# Designing a minibinder against a DinB family protein

Target, a DinB family protein from a Chloroflexota bacterium: MGRVTTDTTPDGSSTGPASARPPRLVRLLWDAYDEVERVAGALPTPGQGRAIGRLNAGSWIVAHVAQQQEAYWCTGAQGLEPDEWLAGLDVGFGSEPSVPDYAESLAAFGRVRARAIPYLRSLRDGDLDSIMESSRGSGGAPTVGDLLVRSVGHLFVHTGELATIASLVGAPDMSPPGRLTHSTG

Starting binder: MSEREEDALIALARYMYEVGRNRLDGRPSSPAAREFRRLAEAPNPREYLRDPENSRLIDAALDAL

The predicted pose of the binder on its target:
């Protein structure tokens, strides 16, 4: 029984009743968030905008994933108002190519992450089968667990896209040096 | 391991493979990274994870990260 309130989220709410660890899918999502920030934070200026032909601009990728995460975990799950800067962008699936400001895209991702964490930290394994009515589509409503999996996969794909752009524009080694890498002892 | 967890681990393995491959020589150096590489390279990653020994190895590799 997860009555211990300590968890891996650095949110400062370690006091009070006992808590369980968040589900593995949530912990993987937090790893994916960390990878976005690490790779995007190291992306050289040429990759931040439209660097190579029809490839997405780095700024578009960061804003795009920020919008998805906001839709799921901020507006959808918590009913929060959309981030004003992100709300003005058309960076959804299938949008016309665009190059938002990179520093603003990174900042927006950070704001979305910060607003999502309290909800995500509250999740337990039993919550993953709960229906997310806010995300109902033509094929029915997904569960919280379904959206966690989609989030993890989508973030890793786009972070890989950022890492590829970084490599093409001559960035230093983008191997994950954080929790996800074992290339450094 | 749930289907959702399988999907998430496959996504992670593919990400680690792509980023590691883009790093000059493309080869992970740690035992844990090698396990995720085996998952990423499996002809059918879901079937790979459903083998109890492979599942055990991936769980251990994930915990060692």
């Amino acid at each position: 029984m997860g009555r211990v309130t300590t968890d891996t989220t650095p949110d400062g709410s370690s006091t009070g009743p006992a808590s369980a660890r968040p589900p593995r899918l949530v912990r993987l999502l937090w790893d994916a968030y960390d990878e976005v920030e690490r790779v995007a934070g190291a992306l050289p200026t040429p990759g931040q905008g439209r660097a190579i032909g029809r490839l997405n601009a780095g700024s578009w990728i960061v804003a795009h994933v920020a919008q998805q995460q906001e839709a799921y975990w901020c507006t959808g799950a918590q009913g929060l108002e959309p981030d004003e800067w992100l709300a003005g962008l058309d960076v959804g699936f299938g949008s016309e190519p665009s190059v938002p400001d990179y520093a603003e895209s990174l900042a927006a991702f950070g704001r979305v992450r910060a607003r999502a964490i309290p909800y995500l930290r509250s999740l337990r394994d039993g919550d993953l089968d709960s229906i997310m009515e806010s995300s109902r589509g033509s094929g029915g409503a997904p569960t919280v667990g379904d959206l966690l999996v989609r989030s993890v996969g989508h973030l890793f794909v786009h972070t890989g896209e950022l890492a590829t752009i970084a490599s093409l524009v001559g960035a230093p080694d983008m191997s994950p040096p954080g929790r996800l890498t074992h290339s450094t002892g | 391991m749930s289907e959702r967890e399988e999907d998430a681990l496959i996504a992670l393995a593919r990400y680690m493979y792509e980023v590691g491959r883009n790093r000059l020589d493309g080869r992970p150096s740690s035992p844990a990274a090698r396990e995720f590489r085996r998952l990423a390279e499996a002809p059918n990653p879901r079937e790979y994870l459903r083998d109890p020994e492979n599942s055990r190895l991936i769980d251990a590799a994930l915990d060692a990260l």

All structures and binding effects here are model predictions, and experiments might show otherwise.

## 1. E5→V and A11→R

In the binder's first helix, E5 rests against target R24, and A11 grazes target G153 and F156. The variant is predicted to bind far worse, so the starting sequence remains the working design. No reliable pose emerges. Arginine may crowd the space alanine occupies, but the two effects cannot be separated.

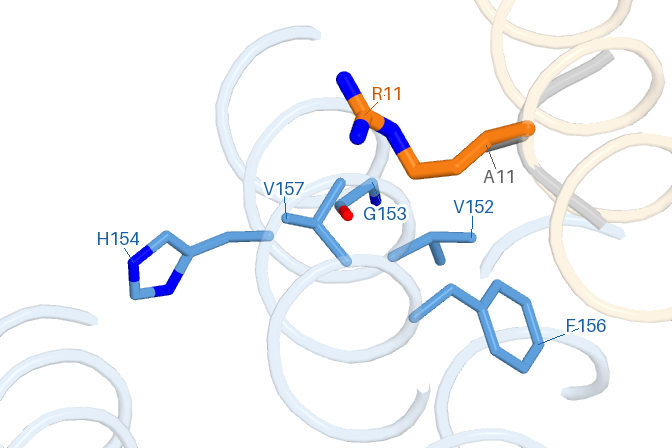
A11→R, overlaid on the earlier pose near target G153 and F156, with the old side chain gray, the new one orange and target residues blue. Dashes in these pictures mark polar contacts in a single prediction; the text follows the consensus of the predictions, so the two can differ.

## 2. L62→Y

L62, in the binder's fourth helix, packs against target R24. The change is predicted to be strongly affinity-enhancing, and the variant becomes the working design. Tyrosine keeps that contact, reaches target L28, and hydrogen-bonds to the L28 backbone and to D31. Binder L9 and L12 also gain contact with L28. A ring with a polar tip seems well matched to this partly hydrophobic, partly charged patch.

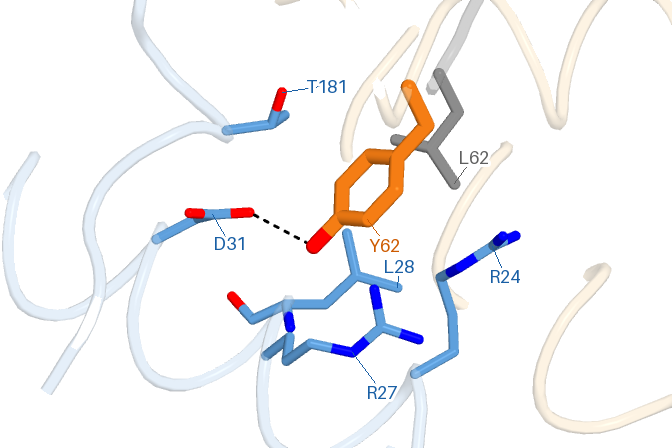
L62→Y beside target R24, L28 and D31.

## 3. R4→E

Binder R4, early in the first helix, lies against target L25, G145 and V149, forms salt bridges with D129 and D146, and hydrogen-bonds to T143. The variant's modelled binding falls far below the working design's, and it is discarded. Glutamate retains only the V149 packing and brings negative charge close to D146. The binder shifts and loses contacts elsewhere, probably because repulsion replaces attraction.

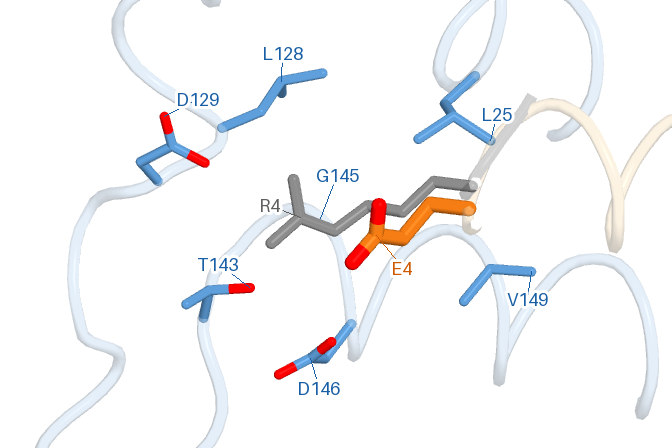
R4→E near target D129, D146 and V149.

## 4. R4→E, D7→E and D63→E

The same arginine changes along with binder D7, which brushes target V149, and D63, which brushes target R24 and R27. In the model this looks like a wash, and the working design stands. E4 still sits near target D146, but E7 packs on V149 and E63 forms salt bridges with target R21, R24 and R27. Together, the added changes apparently offset the cost of R4→E, perhaps through those bridges.

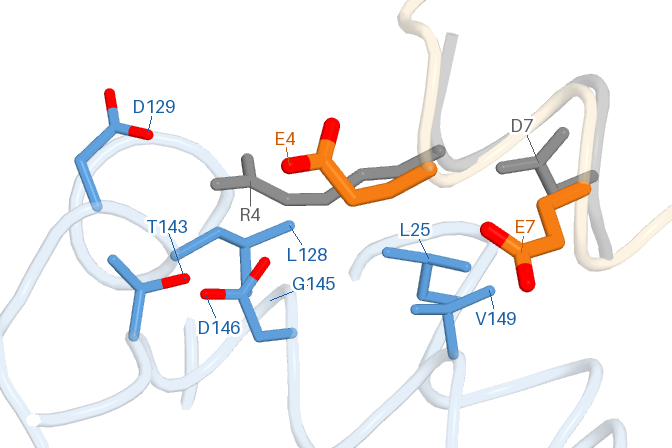
R4→E and D7→E near target D146 and V149.

## 5. E5→M and A64→P

Binder E5 now touches target R24 and L25, while A64, in the fourth helix, has no steady partner. The variant is expected to bind far worse and is dropped. Its placement is uncertain. Methionine removes a negative charge near R24, and proline may distort the helix; either could be responsible.

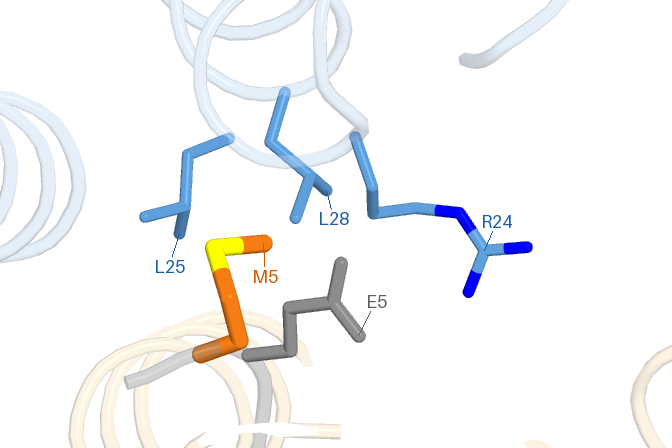
E5→M, overlaid on the earlier pose beside target R24, L25 and L28.

## 6. L9→Q

Binder L9 packs on target L28 from the first helix. The prediction marks this change as strongly affinity-reducing, so leucine stays. Glutamine hydrogen-bonds to target R24 but gives up L28. The polar bond evidently does not repay the lost hydrophobic contact.

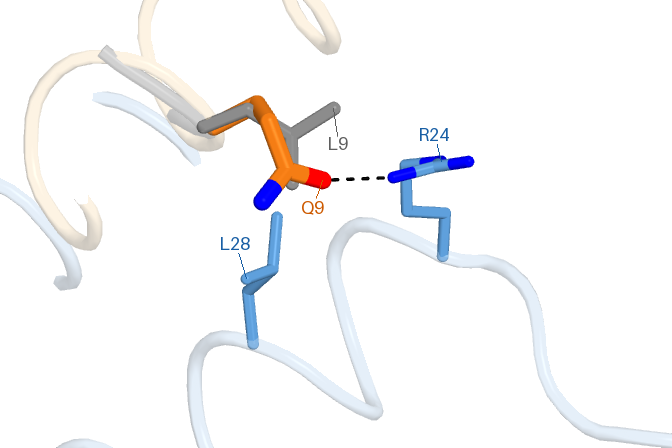
L9→Q beside target R24 and L28.

## 7. Y62→F

Binder Y62 covers target R24 and L28 and hydrogen-bonds to D31 and the L28 backbone. The variant's computed binding trails the working design's by a wide margin, and tyrosine is retained. The model finds no convincing pose. Phenylalanine lacks only the hydroxyl, which suggests that the hydrogen bonds are central to tyrosine's advantage.

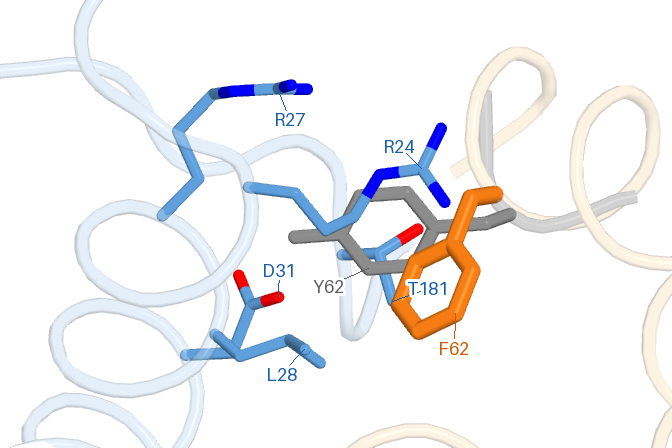
Y62→F, overlaid on the earlier pose beside target R24, L28 and D31.

## 8. E5→D, A8→P and A64→M

Binder E5 contacts target R24 and L25, A8 lightly meets target L25, L28 and V152, and A64 has no lasting contact. The combination looks like a large downgrade in the model and is set aside. No dependable pose results. Proline may disrupt the first helix, although no change is tested alone.

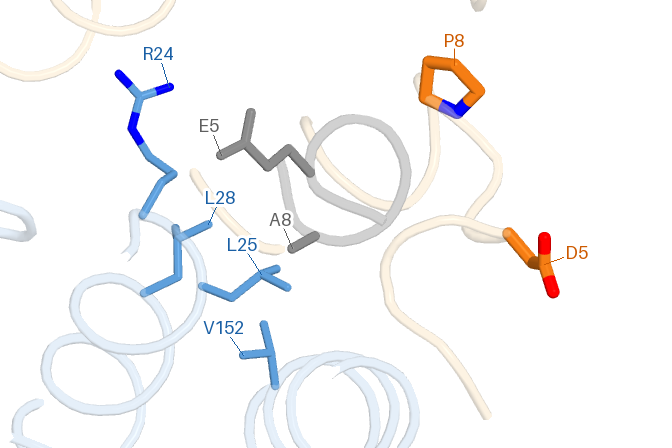
E5→D and A8→P, overlaid on the earlier pose near target R24, L25, L28 and V152.

## 9. M16→L, E18→I and G20→Y

Farther along the binder's first helix, M16 packs on target L180, E18 has no steady partner, and G20 skims target S175. This variant is predicted to bind better and becomes the working design. L16 touches target P177 and L180, I18 grazes G160 and T164, and Y20 lies on P176. Added hydrophobic packing on this proline-rich loop plausibly outweighs a lost salt bridge between binder R23 and target D173, but the credit belongs to the set.

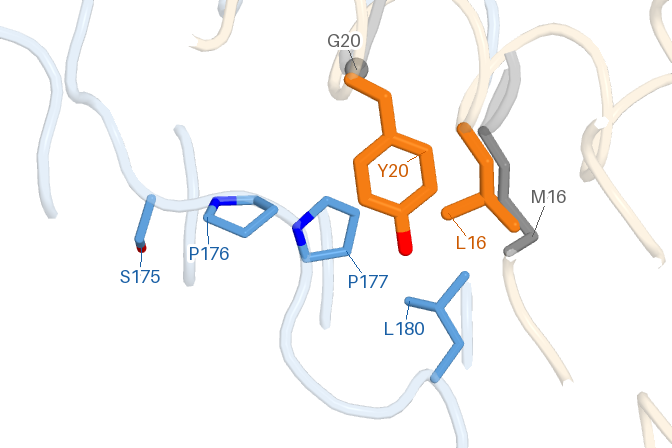
M16→L and G20→Y beside target P176, P177 and L180.

## 10. Y15→N

Midway along the first helix, binder Y15 packs against target E35, F156, T159 and G160 and hydrogen-bonds to E35. The change is computed to be strongly affinity-reducing and is rejected. The binder has no well-defined placement. Asparagine is probably too short and polar to replace the ring.

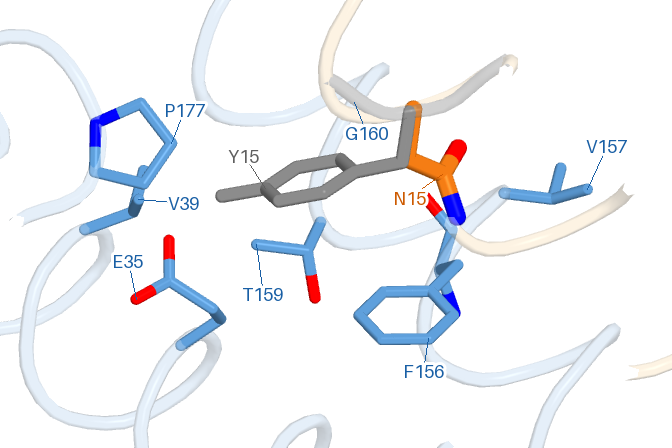
Y15→N, overlaid on the earlier pose near target E35, F156, T159 and G160.

## 11. L24→P and S29→P

Neither of these binder loop residues touches the target consistently. The variant outperforms the working design in predicted binding and replaces it. P24 packs on target P172 and D173, while P29 still lacks a steady partner. Elsewhere, binder Y62 reaches target H182, and the backbones of binder D63 and L65 hydrogen-bond to target R179 and L180, respectively. The prolines may stiffen the loop in a useful shape, though their separate contributions are unknown.

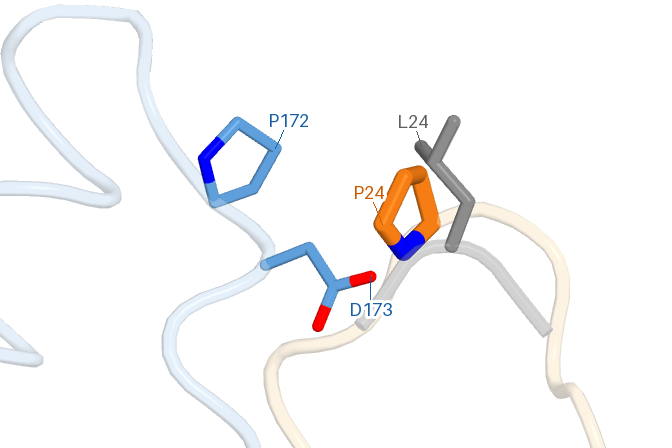
L24→P beside target P172 and D173.

## 12. N22→K

Binder N22, at the end of the first helix, rests on target S167. Modelled binding looks about even, and the working design is unchanged. Lysine touches both S167 and target A163, and binder L12 and P29 gain contacts, but the backbone hydrogen bonds to target R179 disappear. Gains and losses may cancel.

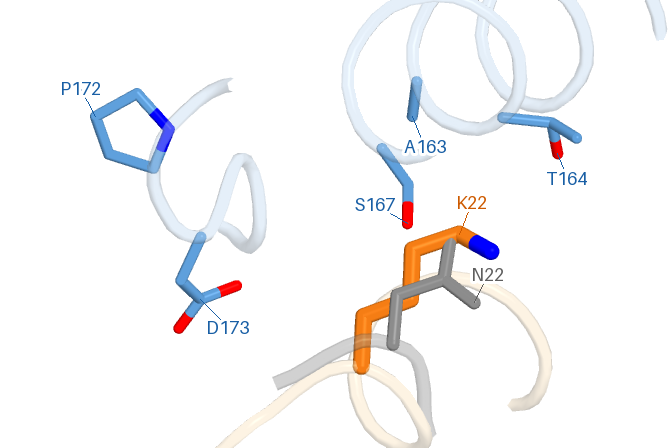
N22→K beside target A163 and S167.

## 13. R4→Q and Y15→H

Binder R4 bridges target D129 and D146, and Y15 spans target E35, F156, T159 and G160. The variant is expected to bind far worse and is not kept. Q4 hydrogen-bonds to D146 but forms no salt bridges. H15 preserves the hydrogen bond to E35 but loses G160. Lost charge and a smaller ring could both contribute.

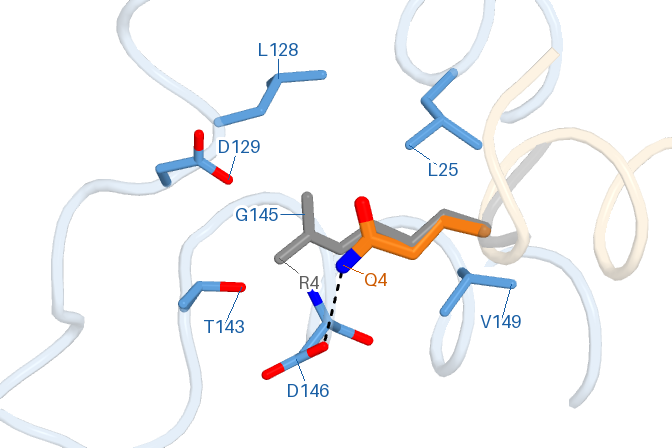
R4→Q near target G145, D146 and V149.

## 14. R4→T, L12→F and L65→P

Besides binder R4, with its salt bridges, this variant alters L12, which packs on target F156, and the terminal L65, which packs on target L180 and bonds to its backbone. The set is predicted to be strongly affinity-reducing and is discarded. The pose moves: T4 keeps only target V149, F12 adds L28 and L180, and P65 merely brushes R179. Threonine has no charge and proline no backbone NH to donate, losses that the extra packing seemingly cannot cover.

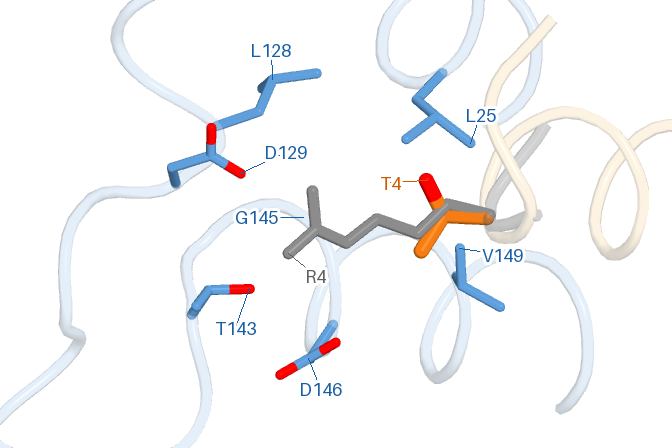
R4→T near target D129, D146 and V149.

## 15. A11→K

Binder A11 lies just within reach of target V152, G153 and F156. The variant's predicted binding falls well short of the working design's, so alanine stays. Lysine packs on target V149 and G153, while binder A8, Y62 and D63 lose contacts. As with arginine earlier, a long, charged side chain probably fits poorly against this close, nonpolar surface.

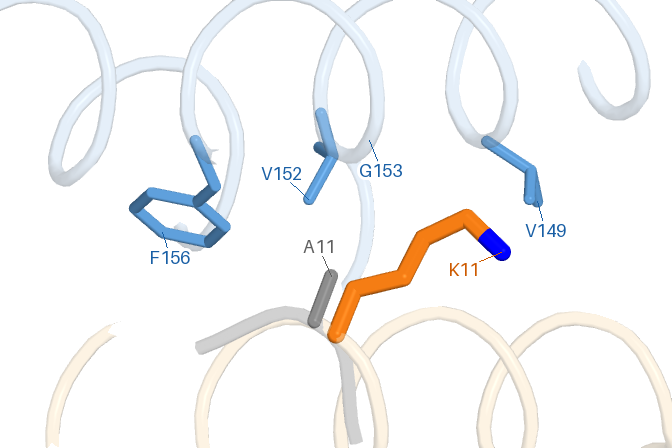
A11→K beside target V149, V152, G153 and F156.

## 16. R4→W, V19→E and R37→L

Binder R4 pairs with target D129 and D146, V19 rests on target S175, and R37, in the second helix, has no steady target contact. The model indicates a large downgrade, and the working design stands. In a shifted pose, W4 packs broadly and hydrogen-bonds to D146, E19 meets target P176, and L37 remains unengaged. Bulk may be a poor substitute for arginine's charge, though the other changes could share the blame.

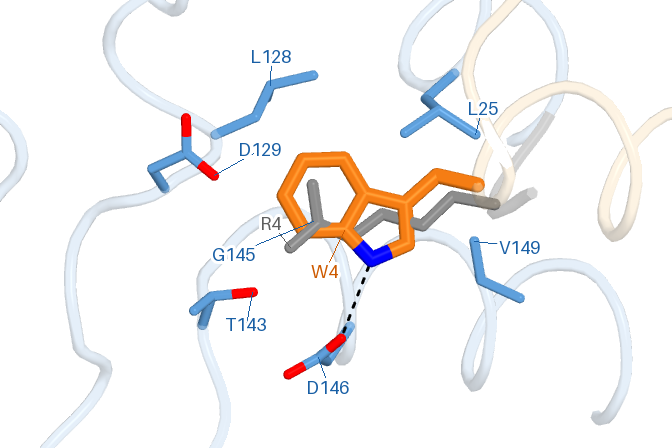
R4→W near target L25, L128, D129 and D146.

## What the target wants

The best design, from variant 11, carries L62→Y, M16→L, E18→I, G20→Y, L24→P and S29→P. It has a confidently modelled interface and is predicted to bind far better than the starting sequence.

Final binder: MSEREEDALIALARYLYIVYRNRPDGRPPSPAAREFRRLAEAPNPREYLRDPENSRLIDAAYDAL

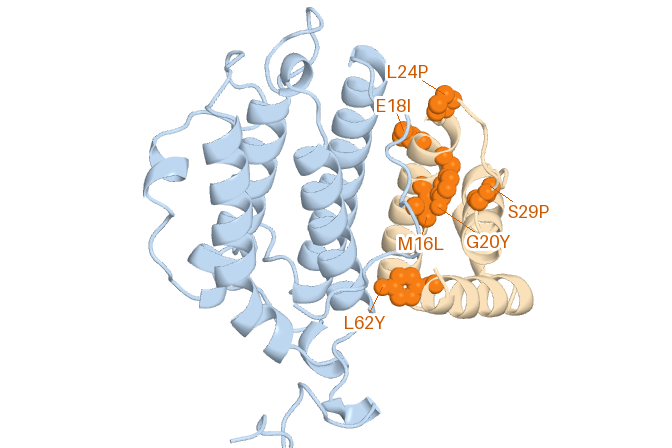
The final complex, with the target pale blue, the binder pale orange and side chains that differ from the start as orange spheres.

The predictions favor an interface carried by binder positions 4, 15 and 62: arginine at 4 for target D129 and D146, tyrosine at 15 for E35 and F156, and tyrosine at 62, hydroxyl included, for L28 and D31. Between these anchors, they favor hydrophobic leucine at 9 and small alanine at 11. Toward target residues 172–180, they favor L16, Y20 and P24, each supported only as part of a group. Position 22 accepts asparagine or lysine.

The predictions argue against losing arginine at 4 without compensation, shrinking Y15, making position 9 polar, or placing a long, charged side chain at 11. Replacing E5 or putting proline at 8, 64 or 65 also fares badly, although each is tested only alongside other changes.